# Designing a minibinder against a PASTA domain-containing protein

Our target is a PASTA domain-containing protein from Citroniella saccharovorans.

Target sequence: MTENNLIGKVEVPDILNLKFKDARSILDSMHLSYDEHKGDSVISYQKPSAGFYVEEGSYIYIETNE

Starting binder: MSKRKASPAYQEFLRLQRKIQELLKQMPPTPDLRRIVDRFWDGLERVAAKGLDEDELSDEEWQAYVAEQEEIYRELLILREERRKRRSQ

Predicted starting complex, target first:
């Protein structure tokens, strides 16, 4: 699959099924934005999907089971 | 030439998706918002899934994506205004 840099060069990580506190660490290291959730809550939904390329500072929409 | 960076429609697409993301950051996550978020990212992912390099979309195709994003932006503004009115009732 050809790498697609349509919008940006930061690859969205797969954070599904991680505790939010662990995902936060990953997202912070990649300079991505998100809403705060309970640290022990488990991520059940993310957009964009993992593998999509975005700009630094892009907003990752997250839902948790809590 | 046909580089997407030179296309005014591509530049408008970039500006608009940034504007939408900034608005999303201001809105609490709710089921109403999730449906719009899905449509926003699904649209961008469709563009990416075409295997595009810098020159594959025409100005007309970029304009079509801009129109989709404008509609999403309007829906977000409407949702935000509806939430304000509910709070004042």
């Amino acid at each position: 699959m050809t790498e697609n840099n349509l919008i940006g060069k930061v690859e969205v990580p797969d954070i599904l099924n991680l505790k939010f506190k662990d995902a936060r660490s990953i997202l912070d290291s990649m300079h991505l934005s998100y809403d705060e959730h309970k640290g022990d809550s488990v991520i059940s939904y993310q957009k964009p999907s993992a593998g999509f390329y975005v700009e630094e500072g892009s907003y990752i929409y997250i839902e948790t089971n809590e | 030439m046909s580089k997407r960076k030179a296309s005014p429609a591509y530049q408008e697409f970039l500006r608009l998706q940034r504007k939408i993301q900034e608005l999303l950051k201001q809105m609490p996550p709710t089921p109403d918002l999730r449906r719009i978020v899905d449509r926003f990212w699904d649209g961008l992912e469709r563009v990416a899934a075409k295997g595009l390099d810098e020159d594959e979309l025409s100005d007309e195709e970029w304009q079509a994506y801009v129109a989709e994003q404008e509609e999403i932006y309007r829906e977000l503004l409407i949702l935000r205004e509806e939430r304000r009115k509910r709070r004042s009732q």

Every structure here is computed, and so is every verdict on whether binding rises, falls or holds; nothing is measured.

## 1. L24F and R34I

We begin with two replacements in the starting binder, our first parent sequence. L24, in helix 1, rests on target Y59. R34, in helix 2, lies against target Y45, Y61 and E63, forming a salt bridge with the last.

The mutant is predicted to be strongly affinity-reducing, and no reliable complex emerges. Isoleucine cannot form that salt bridge, though the bulkier phenylalanine may also contribute.

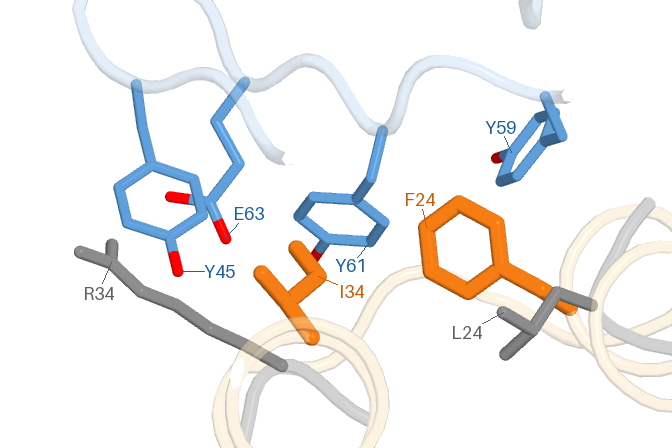
R34I and L24F overlaid on the parent's pose near target Y45, Y59, Y61 and E63, with old side chains gray, new ones orange and target residues blue. Throughout, dashed lines are the polar contacts of just the one model drawn; the description keeps to bonds found in a majority of the models.

## 2. F13Y and R34K

Binder F13, in helix 1, grazes target I7, while R34 pairs with target E63.

Predicted binding is severely impaired, and the binder's placement becomes uncertain. Lysine keeps the charge but lacks arginine's flat guanidinium group, which suits aromatic neighbours. The hydroxyl added at 13 could equally be responsible.

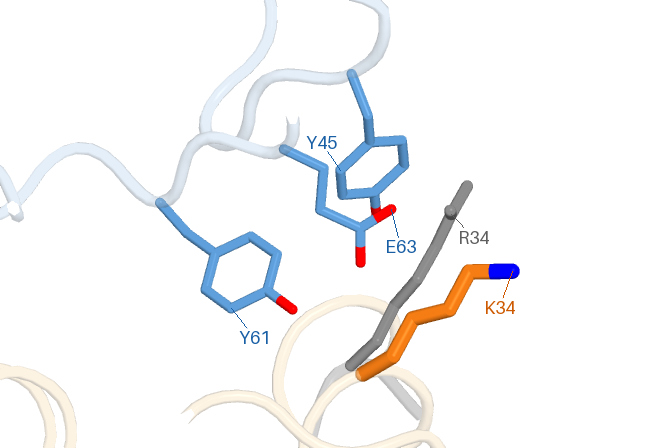
R34K overlaid on the parent's pose beside target Y45, Y61 and E63.

## 3. L44K and E45D

In the binder's helix 2, L44 contacts target I7 and F52. E45 leans on that same F52 and hydrogen-bonds to target S49.

Relative to the parent sequence, this pair greatly weakens the modelled association, leaving no dependable arrangement. Lysine probably brings a charge into a hydrophobic patch, and aspartate has less reach than glutamate.

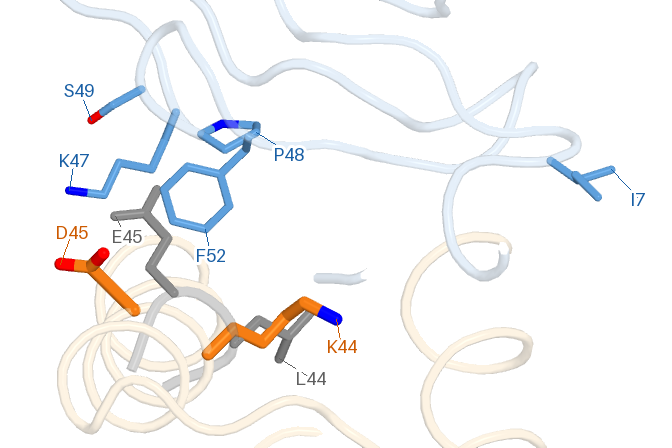
E45D and L44K with target I7, K47, P48, S49 and F52.

## 4. L14N and A48H

Binder L14, in helix 1, brushes target L6 and I7. A48, in helix 2, sits against target F52.

We expect the interaction to be heavily disfavoured, and the model finds no convincing fit. Histidine may crowd alanine's small space, or asparagine may destabilize helix 1.

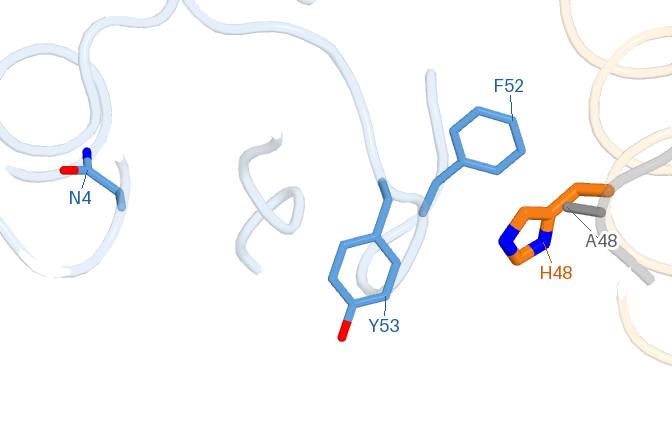
A48H near target N4, F52 and Y53.

## 5. R18L and R34L

Both binder arginines form salt bridges: R18, in helix 1, with target E55, and R34 with target E63.

In prediction, this mutant falls far short of the parent sequence and has no trustworthy docked position. Leucine can replace neither charge pair, a plausible cause, though we cannot apportion the loss.

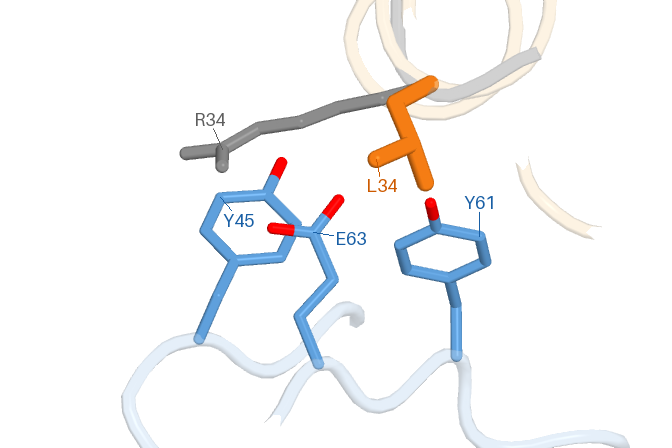
R34L overlaid on the parent's pose beside target Y45, Y61 and E63.

## 6. R4Q and R18K

R4, in the binder's opening loop, hydrogen-bonds to the backbone of target N5 and touches target L6. R18 pairs with target E55.

This is a predicted affinity-reducing change. K18 keeps the salt bridge, but Q4 finds no lasting partner. Binder L52 picks up target L6, while binder Q17 loses its hydrogen bond to target E55 and R34 leaves target Y61. These scattered losses may explain the decline.

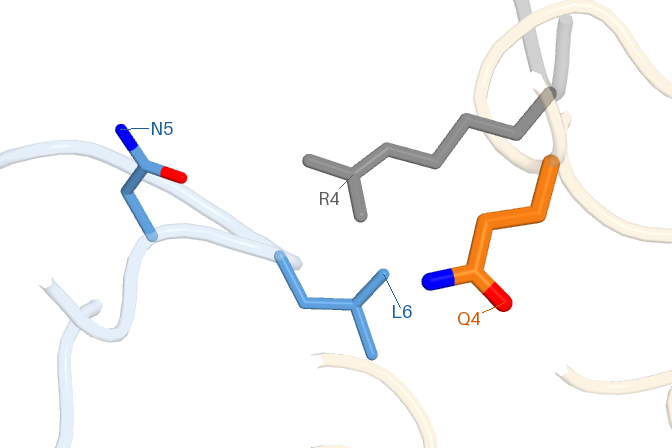
R4Q beside target N5 and L6.

## 7. L14A and W62D

Binder L14 lightly touches target L6 and I7, and W62, in helix 3, covers that same L6.

Computed binding is badly impaired, with no credible complex. Both replacements remove hydrophobic bulk, which may uncover the target's leucine or loosen the binder's own fold.

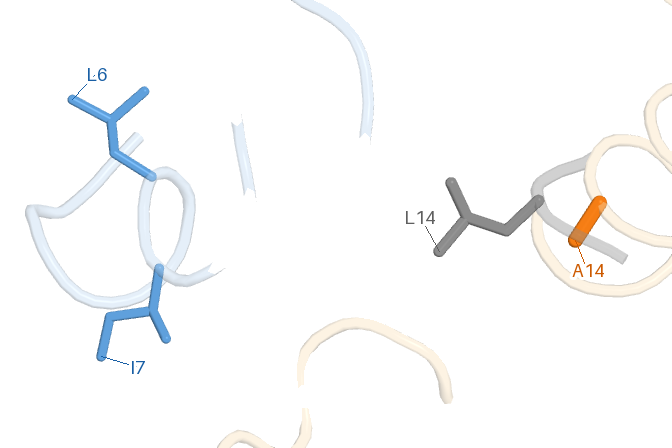
L14A near target L6 and I7.

## 8. V37P and E45L

Binder V37, in helix 2, nestles against target K47 and Y61. E45 meets target S49 and F52.

The modelled association is much weaker than the parent's, and its geometry is unresolved. Proline is a likely culprit because it interrupts helical hydrogen bonding, but the leucine is not tested alone.

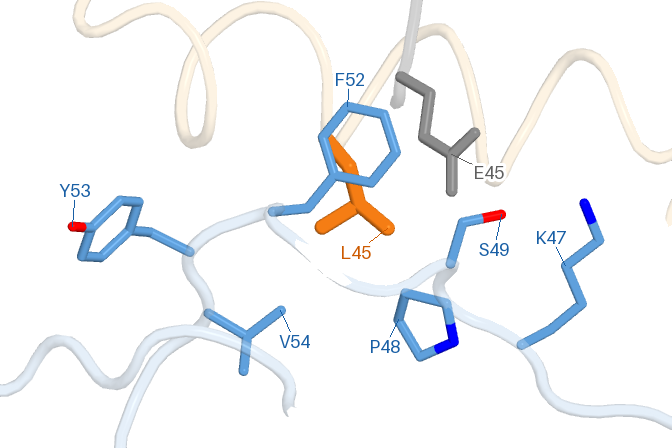
E45L among target K47, P48, S49, F52, Y53 and V54.

## 9. L24T and K25R

Binder L24 and K25, in helix 1, both lie on target Y59, and K25 also hydrogen-bonds to the backbone of target G57.

The interaction is predicted to be favoured, and this mutant becomes the parent sequence. Both new residues stay on Y59, and R25 now hydrogen-bonds to target S33 instead, although binder R34 slips off target Y61. Arginine's reach may help, as may threonine's compactness; we cannot separate them.

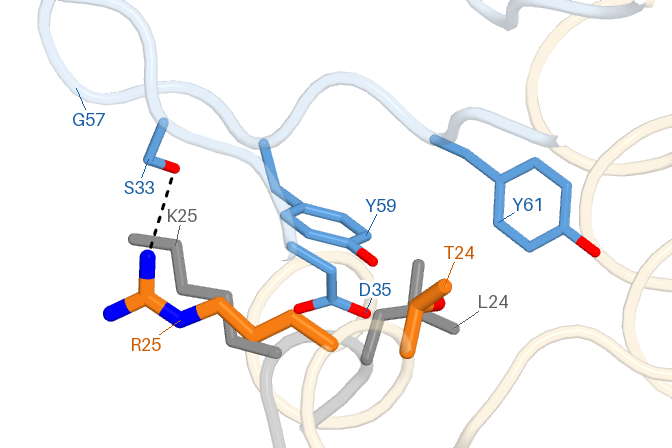
K25R and L24T with target S33, D35, G57, Y59 and Y61.

## 10. K5D and L33F

K5, in the binder's opening loop, has no persistent partner on the target. L33, in helix 2, contacts target Y61.

The mutant's computed binding trails the parent sequence by a wide margin, without a well-defined complex. Phenylalanine may be too large beside Y61, or the charge reversal may suit this acidic target poorly.

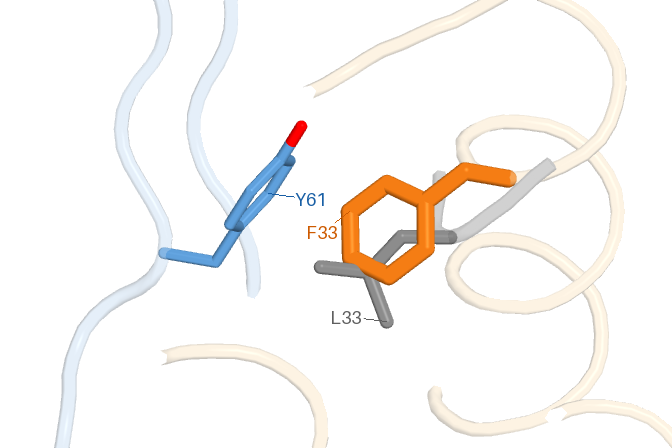
L33F beside target Y61.

## 11. R4L and L44H

In the current parent sequence, R4 only skims target N4 and N5, while L44 sits among target L6, I7 and F52.

We predict a large reduction in affinity, and the binder cannot be placed with confidence. Like lysine earlier, histidine puts polar atoms into a greasy patch, which suggests that position 44 prefers a hydrocarbon side chain.

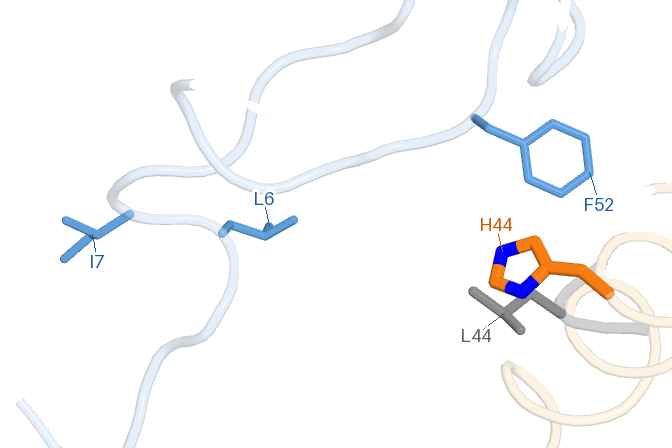
L44H with target L6, I7 and F52.

## 12. F13I and E45D

Binder F13 now rests on target L6, and E45 still reaches target S49 and F52.

Modelled binding is sharply impaired, and no clear arrangement results. Losing the aromatic ring could thin the packing around L6. Aspartate at 45 has now accompanied two setbacks, though never by itself.

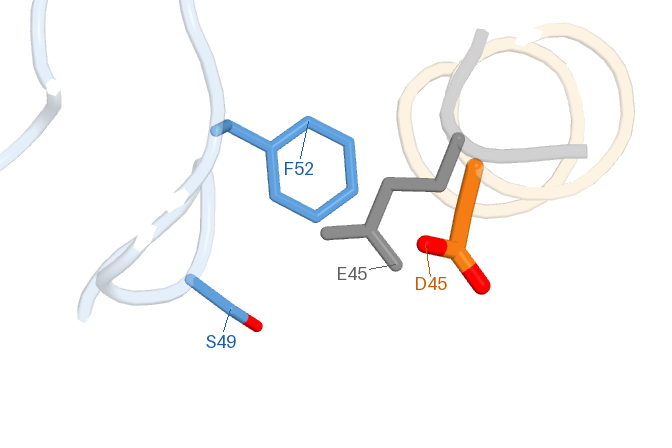
E45D beside target S49 and F52.

## 13. T30G and G51V

Binder T30, in the loop between helices 1 and 2, just brushes target Y61. G51, in helix 2, makes no consistent target contact.

Relative to the parent sequence, the pair strengthens the predicted association, so we carry both replacements forward. The backbone of G30 hydrogen-bonds to target Y61, and V51 grazes target L6. Binder R34 regains Y61 and keeps its salt bridge to target E63 while no longer packing against it; binder E45 loses its bond to target S49. Glycine's flexibility may let the loop settle closer, though valine could also help.

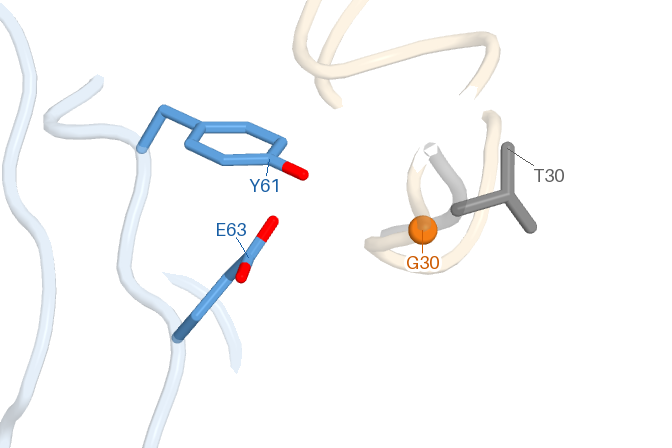
T30G near target Y61 and E63.

## 14. L33F and D42P

In helix 2, binder L33 touches target Y61, and D42 forms a salt bridge with target K47.

The interaction is expected to be strongly disfavoured, with no reliable structure to inspect. Proline removes the charge pair and probably distorts the helix, while L33F remains a suspect from its earlier appearance.

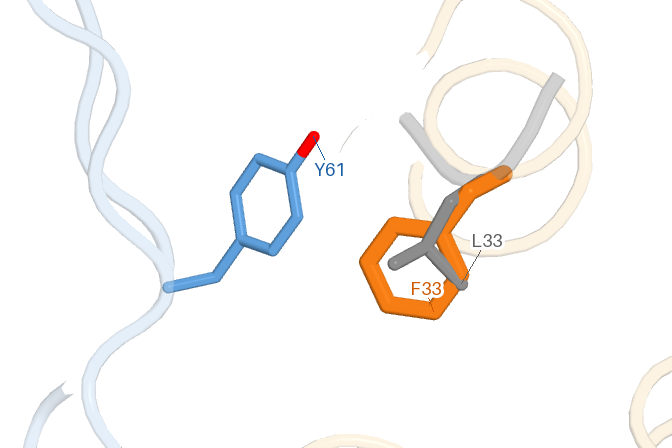
L33F overlaid on the parent's pose beside target Y61.

## 15. Q21Y and T24F

Binder Q21, in helix 1, lies on target S58 and hydrogen-bonds to the backbone of target Y59. T24 contacts that tyrosine too.

Predicted binding greatly underperforms the parent sequence. Both new rings touch Y59, and Y21 contacts and hydrogen-bonds to S58, but the backbone bond is gone. Binder R34 packs against target E63 again, yet binder L14 and Q17 lose target I7, and Q17 loses target E55. The added bulk may be shifting helix 1.

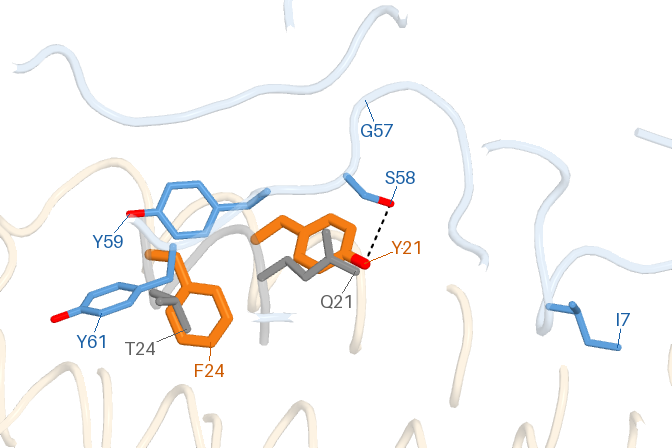
Q21Y and T24F with target I7, G57, S58, Y59 and Y61.

## 16. R34W and W41V

Binder R34 spans target Y45, Y61 and E63. W41, at the heart of helix 2, touches target I7, K47, P48, F52 and V54.

This mutant is computed to be severely affinity-reducing and yields no convincing complex. Valine probably cannot fill tryptophan's space, and position 34 loses its charge as well.

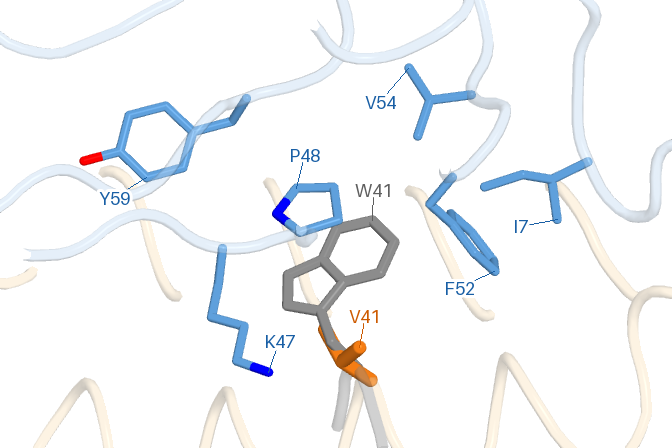
W41V overlaid on the parent's pose among target I7, K47, P48, F52, V54 and Y59.

## 17. T24H and P29V

Binder T24 sits on target Y59, and P29, in the loop after helix 1, on target Y61.

Predicted binding is greatly impaired. Yet both contacts survive, binder V29 and R34 add packing on target E63, and binder E45 recovers its bond to target S49. The contacts do not explain this result; perhaps the loop needs proline's rigidity, or position 24 dislikes rings.

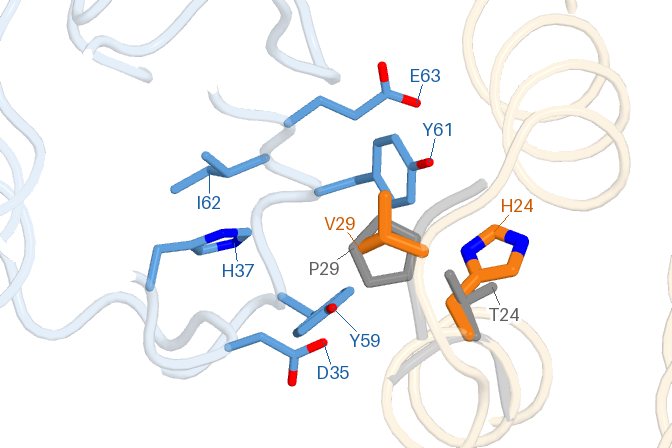
P29V and T24H with target D35, H37, Y59, Y61, I62 and E63.

## 18. R4Q and F13V

Here binder R4 hydrogen-bonds to the backbone of target N5, and F13 rests on target L6.

Compared with the parent sequence, the modelled association is far weaker. Q4 again lacks a stable partner, and V13 only skims L6. Binder K5, Y10 and L14 gain contacts with target N5, L6 and N4 respectively, but L14 and Q17 lose target I7, and Q17 loses target E55. Helix 1 seems to settle less favourably.

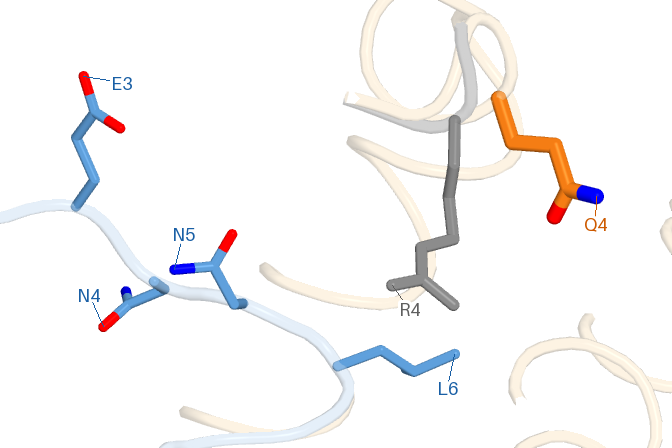
R4Q near target E3, N4, N5 and L6.

## What this target wants

The best design comes from mutant 13 and carries L24T, K25R, T30G and G51V. Its interface is modelled with confidence, and its predicted binding is far better than the starting binder's.

Final binder: MSKRKASPAYQEFLRLQRKIQELTRQMPPGPDLRRIVDRFWDGLERVAAKVLDEDELSDEEWQAYVAEQEEIYRELLILREERRKRRSQ

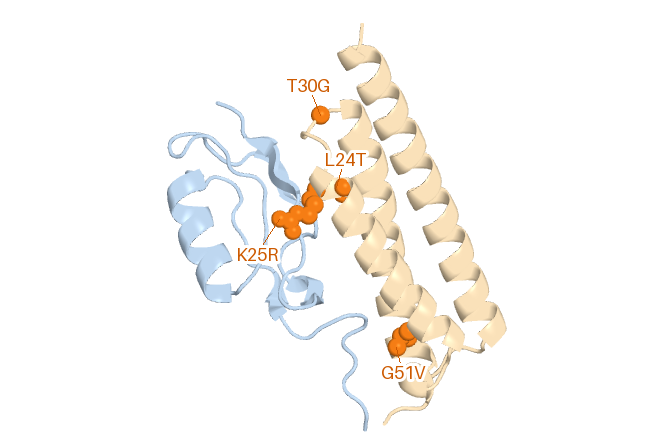
The final complex, with the target pale blue, the binder pale orange and side chains that differ from the start shown as orange spheres.

Because replacements always come in pairs, these preferences are inferences. The predictions favour a hydrophobic core to the interface: a large aromatic at binder 41 against target I7, K47, P48, F52 and V54, with F13, L14, L44, a small A48 and W62 covering target L6 and I7.

Around it, they favour charges matched to the target: binder R34 with target E63, R18 with target E55, and D42 with target K47. They also keep glutamate at binder 45 against target F52, and hydrogen bonds from binder R4, Q17 and Q21 to target N5, E55 and Y59. Target Y59 suits a compact T24 beside a long R25, while target Y61 suits binder P29, G30, L33 and V37.

The predictions argue against prolines inside helix 2, polar residues at 44, rings at 21 or 24, extra bulk at 33, smaller side chains at 13 or 41, and giving up R34, even for lysine.